# A three-helix minibinder on a Rhodospirillales thioesterase

The chemical problem at this site was its mixed character. The target, a thioesterase from Rhodospirillales, offered a patchwork of helix, strand and loop, with greasy side chains lying among charges and exposed backbone. A binder had to cover the grease while compensating the polar groups for the water they lost. Every structure here was computed, and every effect on binding was a prediction drawn from the modelled interface, not a measurement.

The target sequence: MLDQSLDPTHALHLLAPETRDPRLRGFSVFDPSDPHETNCGPFYCRSDEQGGLLFAFLATAHQCNSRGQLHGGLLMTFADLVIAGTAVHGFPEEAAVTVSLTSNFAAAGTIDRLITGRADVTRRTGSMCFLTATIACEDQTLLTCSAVMKRIARNRLTG

The 63-residue starting binder: MSKFKRDAKYFIREIEKADPKSPEFQSPINQFIIYVQGFFDPKSPEERELVKTAVTTALKLMQ

Modelled complex:
Amino acid sequence: MLDQSLDPTHALHLLAPETRDPRLRGFSVFDPSDPHETNCGPFYCRSDEQGGLLFAFLATAHQCNSRGQLHGGLLMTFADLVIAGTAVHGFPEEAAVTVSLTSNFAAAGTIDRLITGRADVTRRTGSMCFLTATIACEDQTLLTCSAVMKRIARNRLTG
Amino acid sequence: MSKFKRDAKYFIREIEKADPKSPEFQSPINQFIIYVQGFFDPKSPEERELVKTAVTTALKLMQ
């Protein structure tokens, strides 16, 4: 049994992502309080020089099937985060609720690789946000996404 | 008031509300860090002061 005081998911991954991989310098865990993202992640995020978001994670065994390929459902969880985080970027008092997420899986992701994600807002209305996203390993596209998100106030997540 | 000023004040409030003894205390800090990375060159004294205030607030609460 792993020592709980040294659990890599809780202590090391949350505080110093670049110790796992130097390419994670400047990244932070996107939401340490989210139990699902914590369980299946960690998932990281940073802003770039243009103010856009870049998301990343290091593919590890618990995210893969028995053949060492990233689970399609894990990639969908990551895509949902990439899309939701991008939808609310610049709107800190809002949250996003997924209405529709459609993915086309173009290639398999493999263990020990850095996986990245970006989304673009194609349209923002008063109540909705429309986005596209790409999840990649280096310069290889793993999946593309199209999404519709409902815009809500952060303090009224069910209303 | 500029959008940056409104957003920074929101983050400061969220950091101040967070329980420093809670494992979730890091969430509003991480969200603020991600937000301000795109503003490494704030254009005005007011924007620079708001970033300083948010960082100082987080540091005090972490003690």

At the outset, the binder's helix 1 lay against the target's loop from Gly90 to Glu93, while helix 2 ran past the target's Ser28 to Ser33 and reached its strand at Ser47. Each candidate carried replacements in the binder and faced the incumbent, the best design up to that point.

## Helix 2 and its neighbor, helix 1

We begin with phenylalanine 39 to threonine, at the end of helix 2, where the ring had no lasting contact with the target. Of the two designs, the predicted better binder was the candidate, by a wide margin, and it became the incumbent.

Thr39 made no lasting contact either, but the binder shifted. Its Ile29 and Phe32 now met the target's Leu15 and Leu12, respectively, and its Gln26 hydrogen-bonded to that Leu15's backbone. The benefit was presumably indirect: shedding a bulky ring may have let helix 2 settle against the leucines.

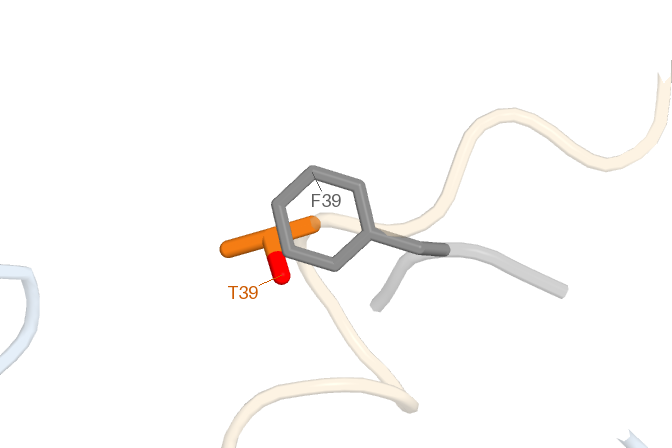
Phenylalanine 39 to threonine, with the old binder laid onto the new pose, the old side chain gray and the new one orange; target residues, blue in close-ups, are too distant to appear. Dashes in these pictures mark polar contacts in a single prediction; the text goes by what most predictions agree on, which may be fewer bonds.

Next came serine 27 to leucine, isoleucine 33 to leucine and glycine 38 to asparagine, all in helix 2. The serine had hydrogen-bonded to the target's Asp31 and Ser33, the isoleucine had rested on its Leu12, Leu15 and Ala16, and the glycine had grazed its Ser47, Asp48 and Gly51. When these went in, predicted affinity fell steeply.

No reliable bound arrangement emerged. Lost hydrogen bonds or crowding at position 38 could have been responsible, but the replacements were not separated.

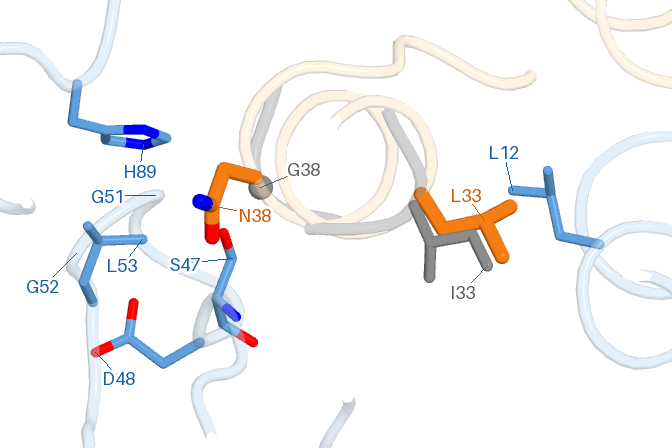
Glycine 38 to asparagine and isoleucine 33 to leucine, laid onto the incumbent's pose near target Leu12, Ser47, Asp48 and Gly51.

In helix 1, the binder's aspartate 7, which lay against the target's Pro92, went to asparagine. With this replacement, computed binding came out stronger, and the candidate took over.

Asn7 kept the proline contact and added a hydrogen bond to the target's Gly90 backbone. The binder's Lys3 lost its own bond to that backbone, and its Arg48 lost a salt bridge to the target's Asp7. An amide can donate to a backbone carbonyl, as a carboxylate cannot, which plausibly explained the gain.

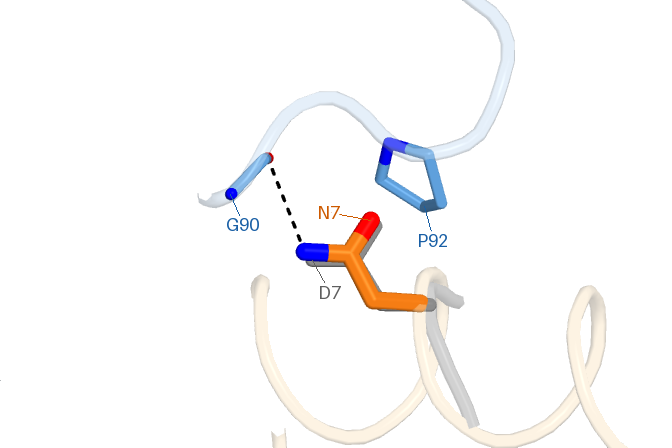
Aspartate 7 to asparagine, beside target Gly90 and Pro92.

## Helix 3 and the target's N-terminal stretch

Lysine 52, in helix 3, leaned on the target's Pro8, and the next candidate took it to arginine. After the swap, the design was predicted to bind much like the incumbent, which stayed.

Arg52 touched the target's Gln4 instead and hydrogen-bonded to its backbone. One long, flexible cation apparently served as well as another.

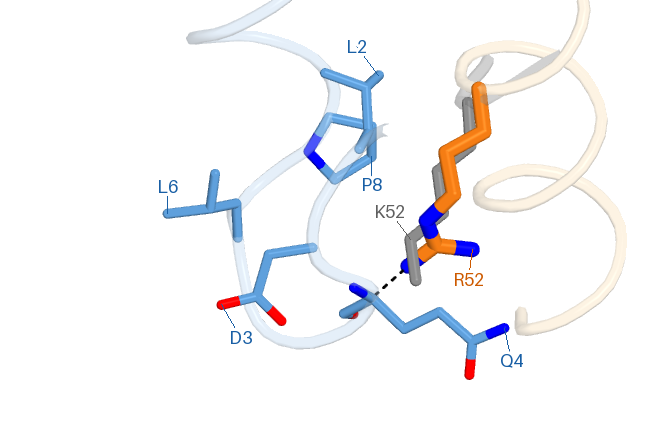
Lysine 52 to arginine, near target Gln4, Leu6 and Pro8.

Another candidate took the same lysine 52, with its contact to the target's Pro8, to tyrosine. The prediction classed this replacement as strongly affinity-reducing.

Tyr52 found no stable partner. The binder's Gln26, Gln31 and Phe32 also lost their respective contacts with the target's Leu15 backbone, Phe30 and Leu12. Perhaps a rigid, uncharged ring could not adapt as lysine and arginine did, and unsettled the wider interface.

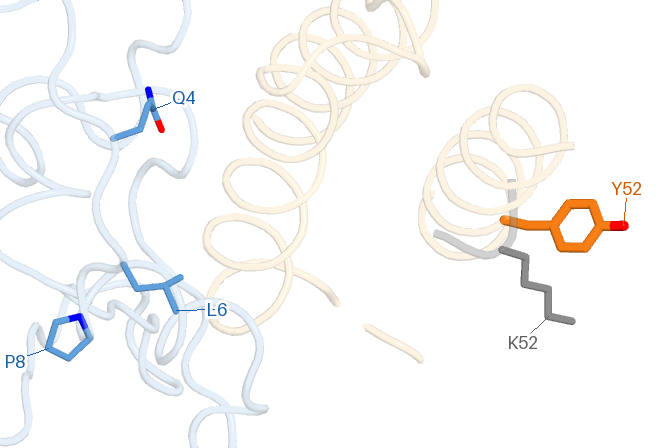
Lysine 52 to tyrosine, near target Gln4, Leu6 and Pro8.

## Across the helical bundle

The following candidate combined lysine 9 to leucine and phenylalanine 11 to tyrosine in helix 1 with proline 28 to alanine in helix 2. Only the phenylalanine had consistently touched the target, at Pro92. Between candidate and incumbent, the model favored the candidate, so all three replacements were carried forward.

Tyr11 stayed on the proline, while Leu9 and Ala28 remained off the interface. The binder's Pro23 gained contact with the target's Ser33, and its Arg48 recovered the salt bridge, though some contacts faded, including the bond from its Gln26 to the target's Leu15. Alanine and leucine favor helices and may have steadied the fold, but no single replacement could be credited.

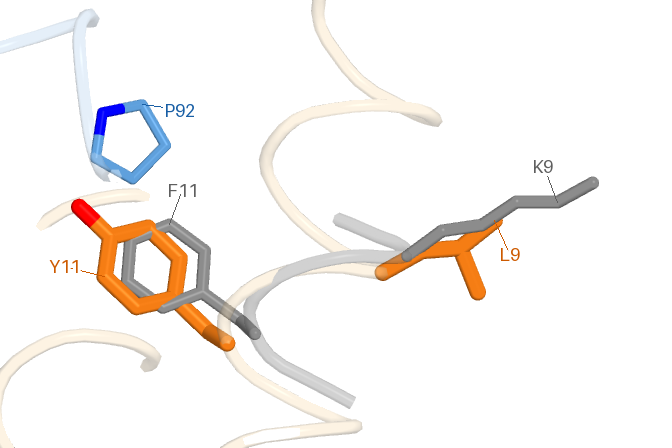
Phenylalanine 11 to tyrosine and lysine 9 to leucine, with target Pro92.

Then came asparagine 7 to threonine, glutamine 37 to tryptophan and glycine 38 to leucine. The asparagine had engaged the target's Gly90 and Pro92, the glutamine had hydrogen-bonded to its Gly26 and Ser47 backbone, and the glycine had skimmed its Ser47, Asp48, Gln50 and Gly51. Putting these in sent computed affinity sharply down.

The model could not place this binder with confidence. Removing amides that satisfied target backbone, or adding bulk beside the strand, could each have been costly.

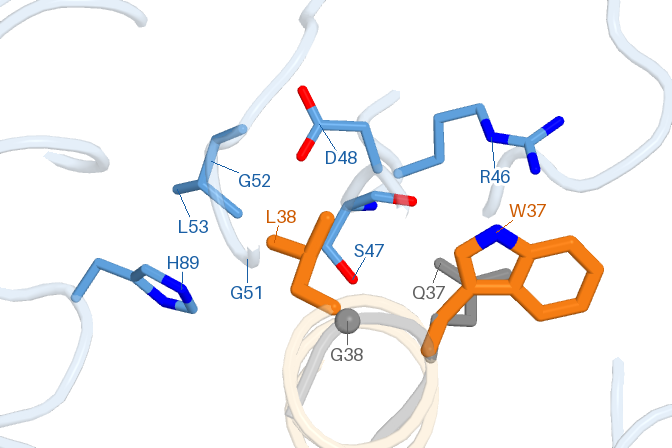
Glutamine 37 to tryptophan and glycine 38 to leucine, laid onto the incumbent's pose near target Arg46, Ser47, Asp48 and Gly51.

Another candidate joined serine 27 to asparagine, glycine 38 to tyrosine and valine 55 to methionine. The serine had bonded to the target's Asp31 and Ser33, the glycine had sat lightly by its Ser47 to Gly51, and the valine, in helix 3, had covered its Ala11 and Leu15. With these, predicted binding came out far weaker.

Again there was no trustworthy pose. All three candidates that lost their pose had enlarged the binder's Gly38, suggesting little room there, although that change was never tested alone.

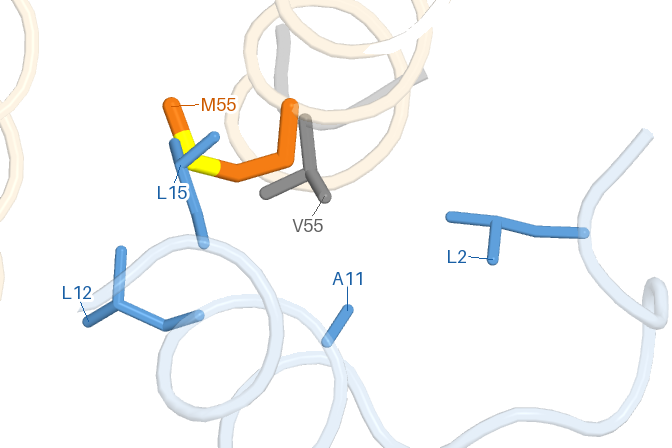
Valine 55 to methionine, laid onto the incumbent's pose among target Leu2, Ala11, Leu12 and Leu15.

## The polar rim

Arginine 48, in helix 3, formed a salt bridge with the target's Asp7 and lay on its Pro8. With histidine swapped in, the design was expected to bind about as well as the incumbent, which remained.

His48 kept only the proline contact, and the binder's Ser27 lost its bonds to the target's Ser33. The salt bridge seemed dispensable, perhaps because water competed for both charges.

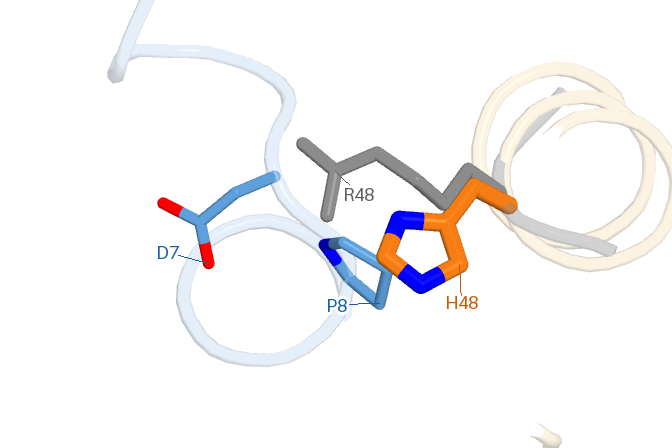
Arginine 48 to histidine, beside target Asp7 and Pro8.

Serine 27 to arginine replaced helix 2's hydrogen-bonding partner for the target's Asp31 and Ser33. The computed verdict was affinity-neutral, and the serine stayed.

Arg27 formed a salt bridge with the target's Asp31 and touched its Pro32, but approached its positively charged Arg154. Attraction and repulsion may have cancelled.

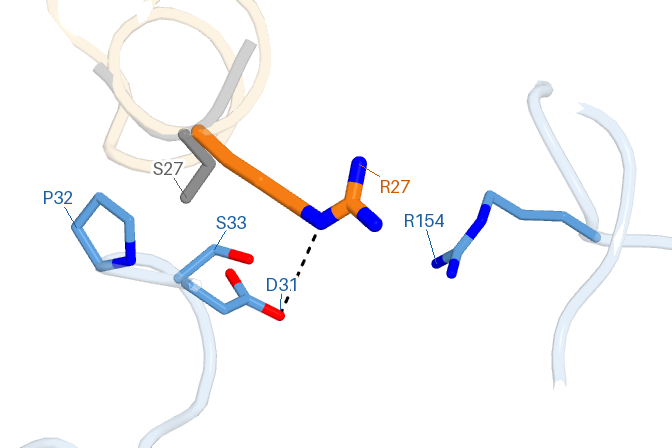
Serine 27 to arginine, with target Asp31, Pro32, Ser33 and Arg154.

Next door, glutamine 26, which rested on the target's Pro32, went to methionine. Neither design emerged as the better predicted binder, so the incumbent held.

Met26 covered the same proline, suggesting that the side chain's length mattered more than its polar tip.

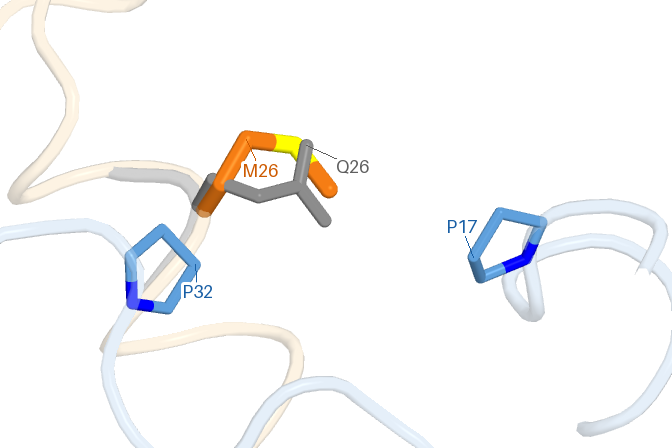
Glutamine 26 to methionine, near target Pro17 and Pro32.

Arginine 48 to glutamine revisited the partner of the target's Asp7 and Pro8. When glutamine went in, modelled affinity held, and it was not adopted.

Like histidine, Gln48 retained the proline contact without the salt bridge, further evidence that the charge was optional.

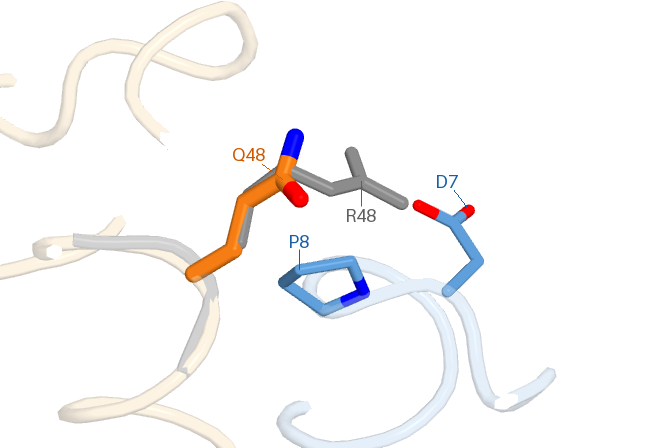
Arginine 48 to glutamine, beside target Asp7 and Pro8.

Lysine 3, early in helix 1, by now only brushed the target's Gly90. With glutamine there, predicted binding came out about equal, leaving the incumbent in place.

Gln3 was just as peripheral, which probably explained the tie. The binder's Ser27 again let go of the target's Ser33, without evident cost.

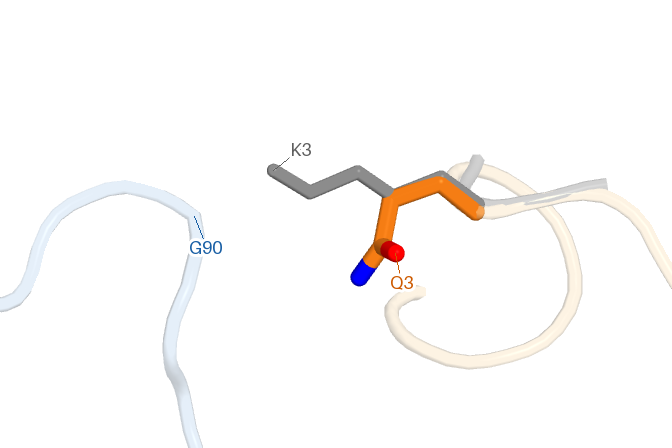
Lysine 3 to glutamine, near target Gly90.

## The flanks of helix 2 and the tip of helix 1

Valine 36, in helix 2, sat against the target's Leu12. Swapping in tryptophan gave a weaker predicted binder, and the valine stayed.

Trp36 touched more of the target, reaching Pro8 and Thr9 as well as Leu12, but the large ring may have wedged the helices apart. The binder's Ser27 also lost its bonds to the target's Ser33, though that had happened harmlessly before.

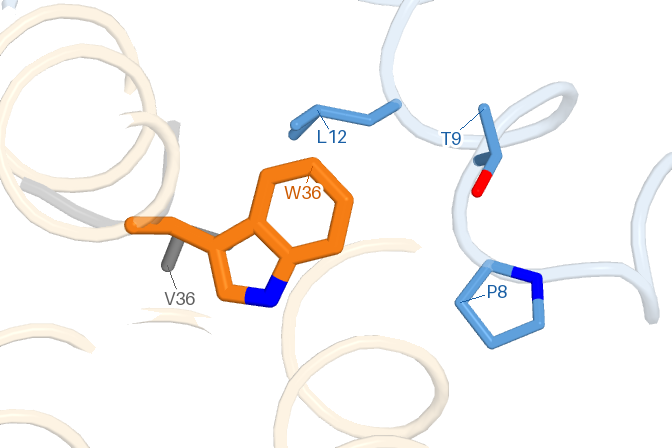
Valine 36 to tryptophan, against target Pro8, Thr9 and Leu12.

Glutamate 24 to glutamine altered a helix 2 residue lying against the target's Ser33. The prediction classed it as neutral, and the incumbent stood.

Gln24 made the same contact, which apparently needed no charge.

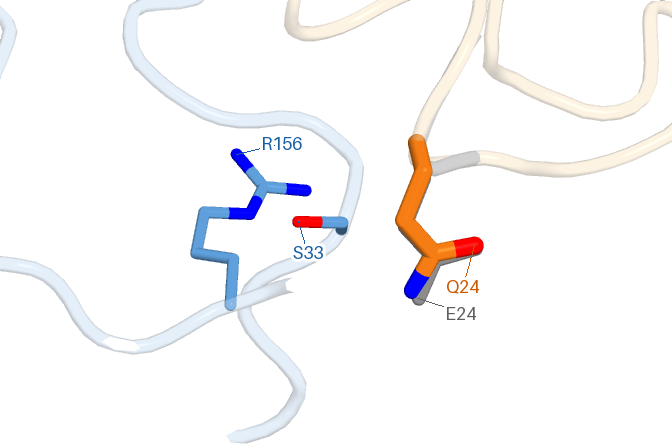
Glutamate 24 to glutamine, near target Ser33 and Arg156.

Lysine 3 to glutamate reversed the charge at the position that grazed the target's Gly90. Of the two designs, neither was predicted to bind better, so the lysine remained.

Glu3 made the same glancing contact. Positive, neutral and negative side chains had all served, as might be expected at an exposed edge.

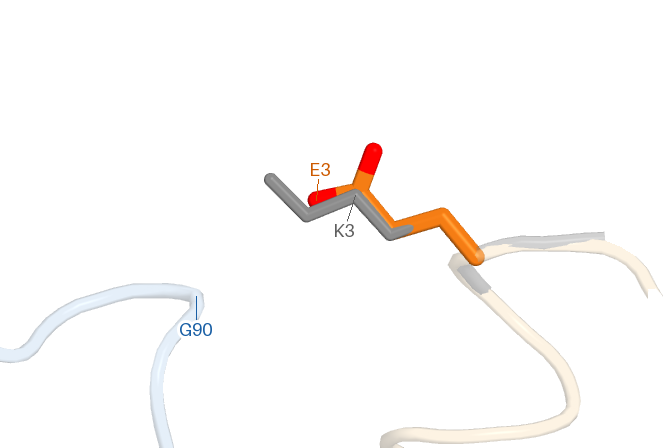
Lysine 3 to glutamate, near target Gly90.

## What this surface asked of a binder

The best design overall carried Asn7, Leu9, Tyr11, Ala28 and Thr39. It had a confidently modelled interface and was predicted to bind far better than the start.

Its sequence: MSKFKRNALYYIREIEKADPKSPEFQSAINQFIIYVQGTFDPKSPEERELVKTAVTTALKLMQ

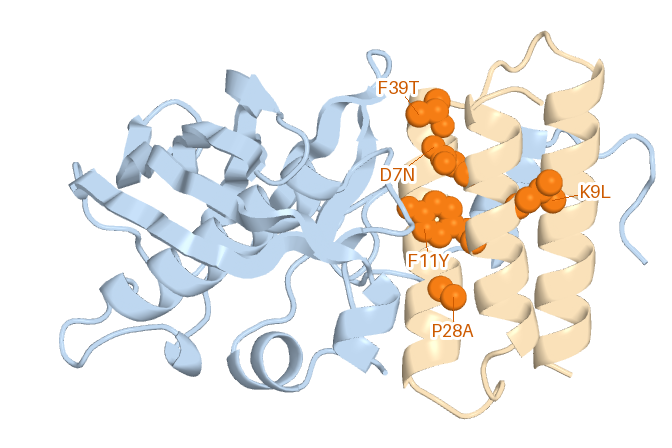
The final complex, with the target pale blue, the binder pale orange and the side chains that differ from the start as orange spheres.

The predictions favored a hydrophobic cover for the target's Leu12 and Leu15, supplied by the binder's Ile29, Phe32, Ile33, Val36, Val55 and Leu59, while its Ile34 lay on the target's Phe30. Exposed target backbone was met by amides: the binder's Asn7 at Gly90, and its Asn30, Gln31 and Gln37 along the central loop and strand. The binder's Tyr10 and Tyr11 set rings against the target's Pro92. Most of these roles were read from the modelled structure and never tested singly.

On the binder, the predictions also favored threonine over phenylalanine at 39, a flexible cation at 52 and, tentatively, glycine at 38, while positions 3, 24, 26, 27 and 48 tolerated the single replacements tried. They argued against aspartate at 7 and against large rings at 36 and 52.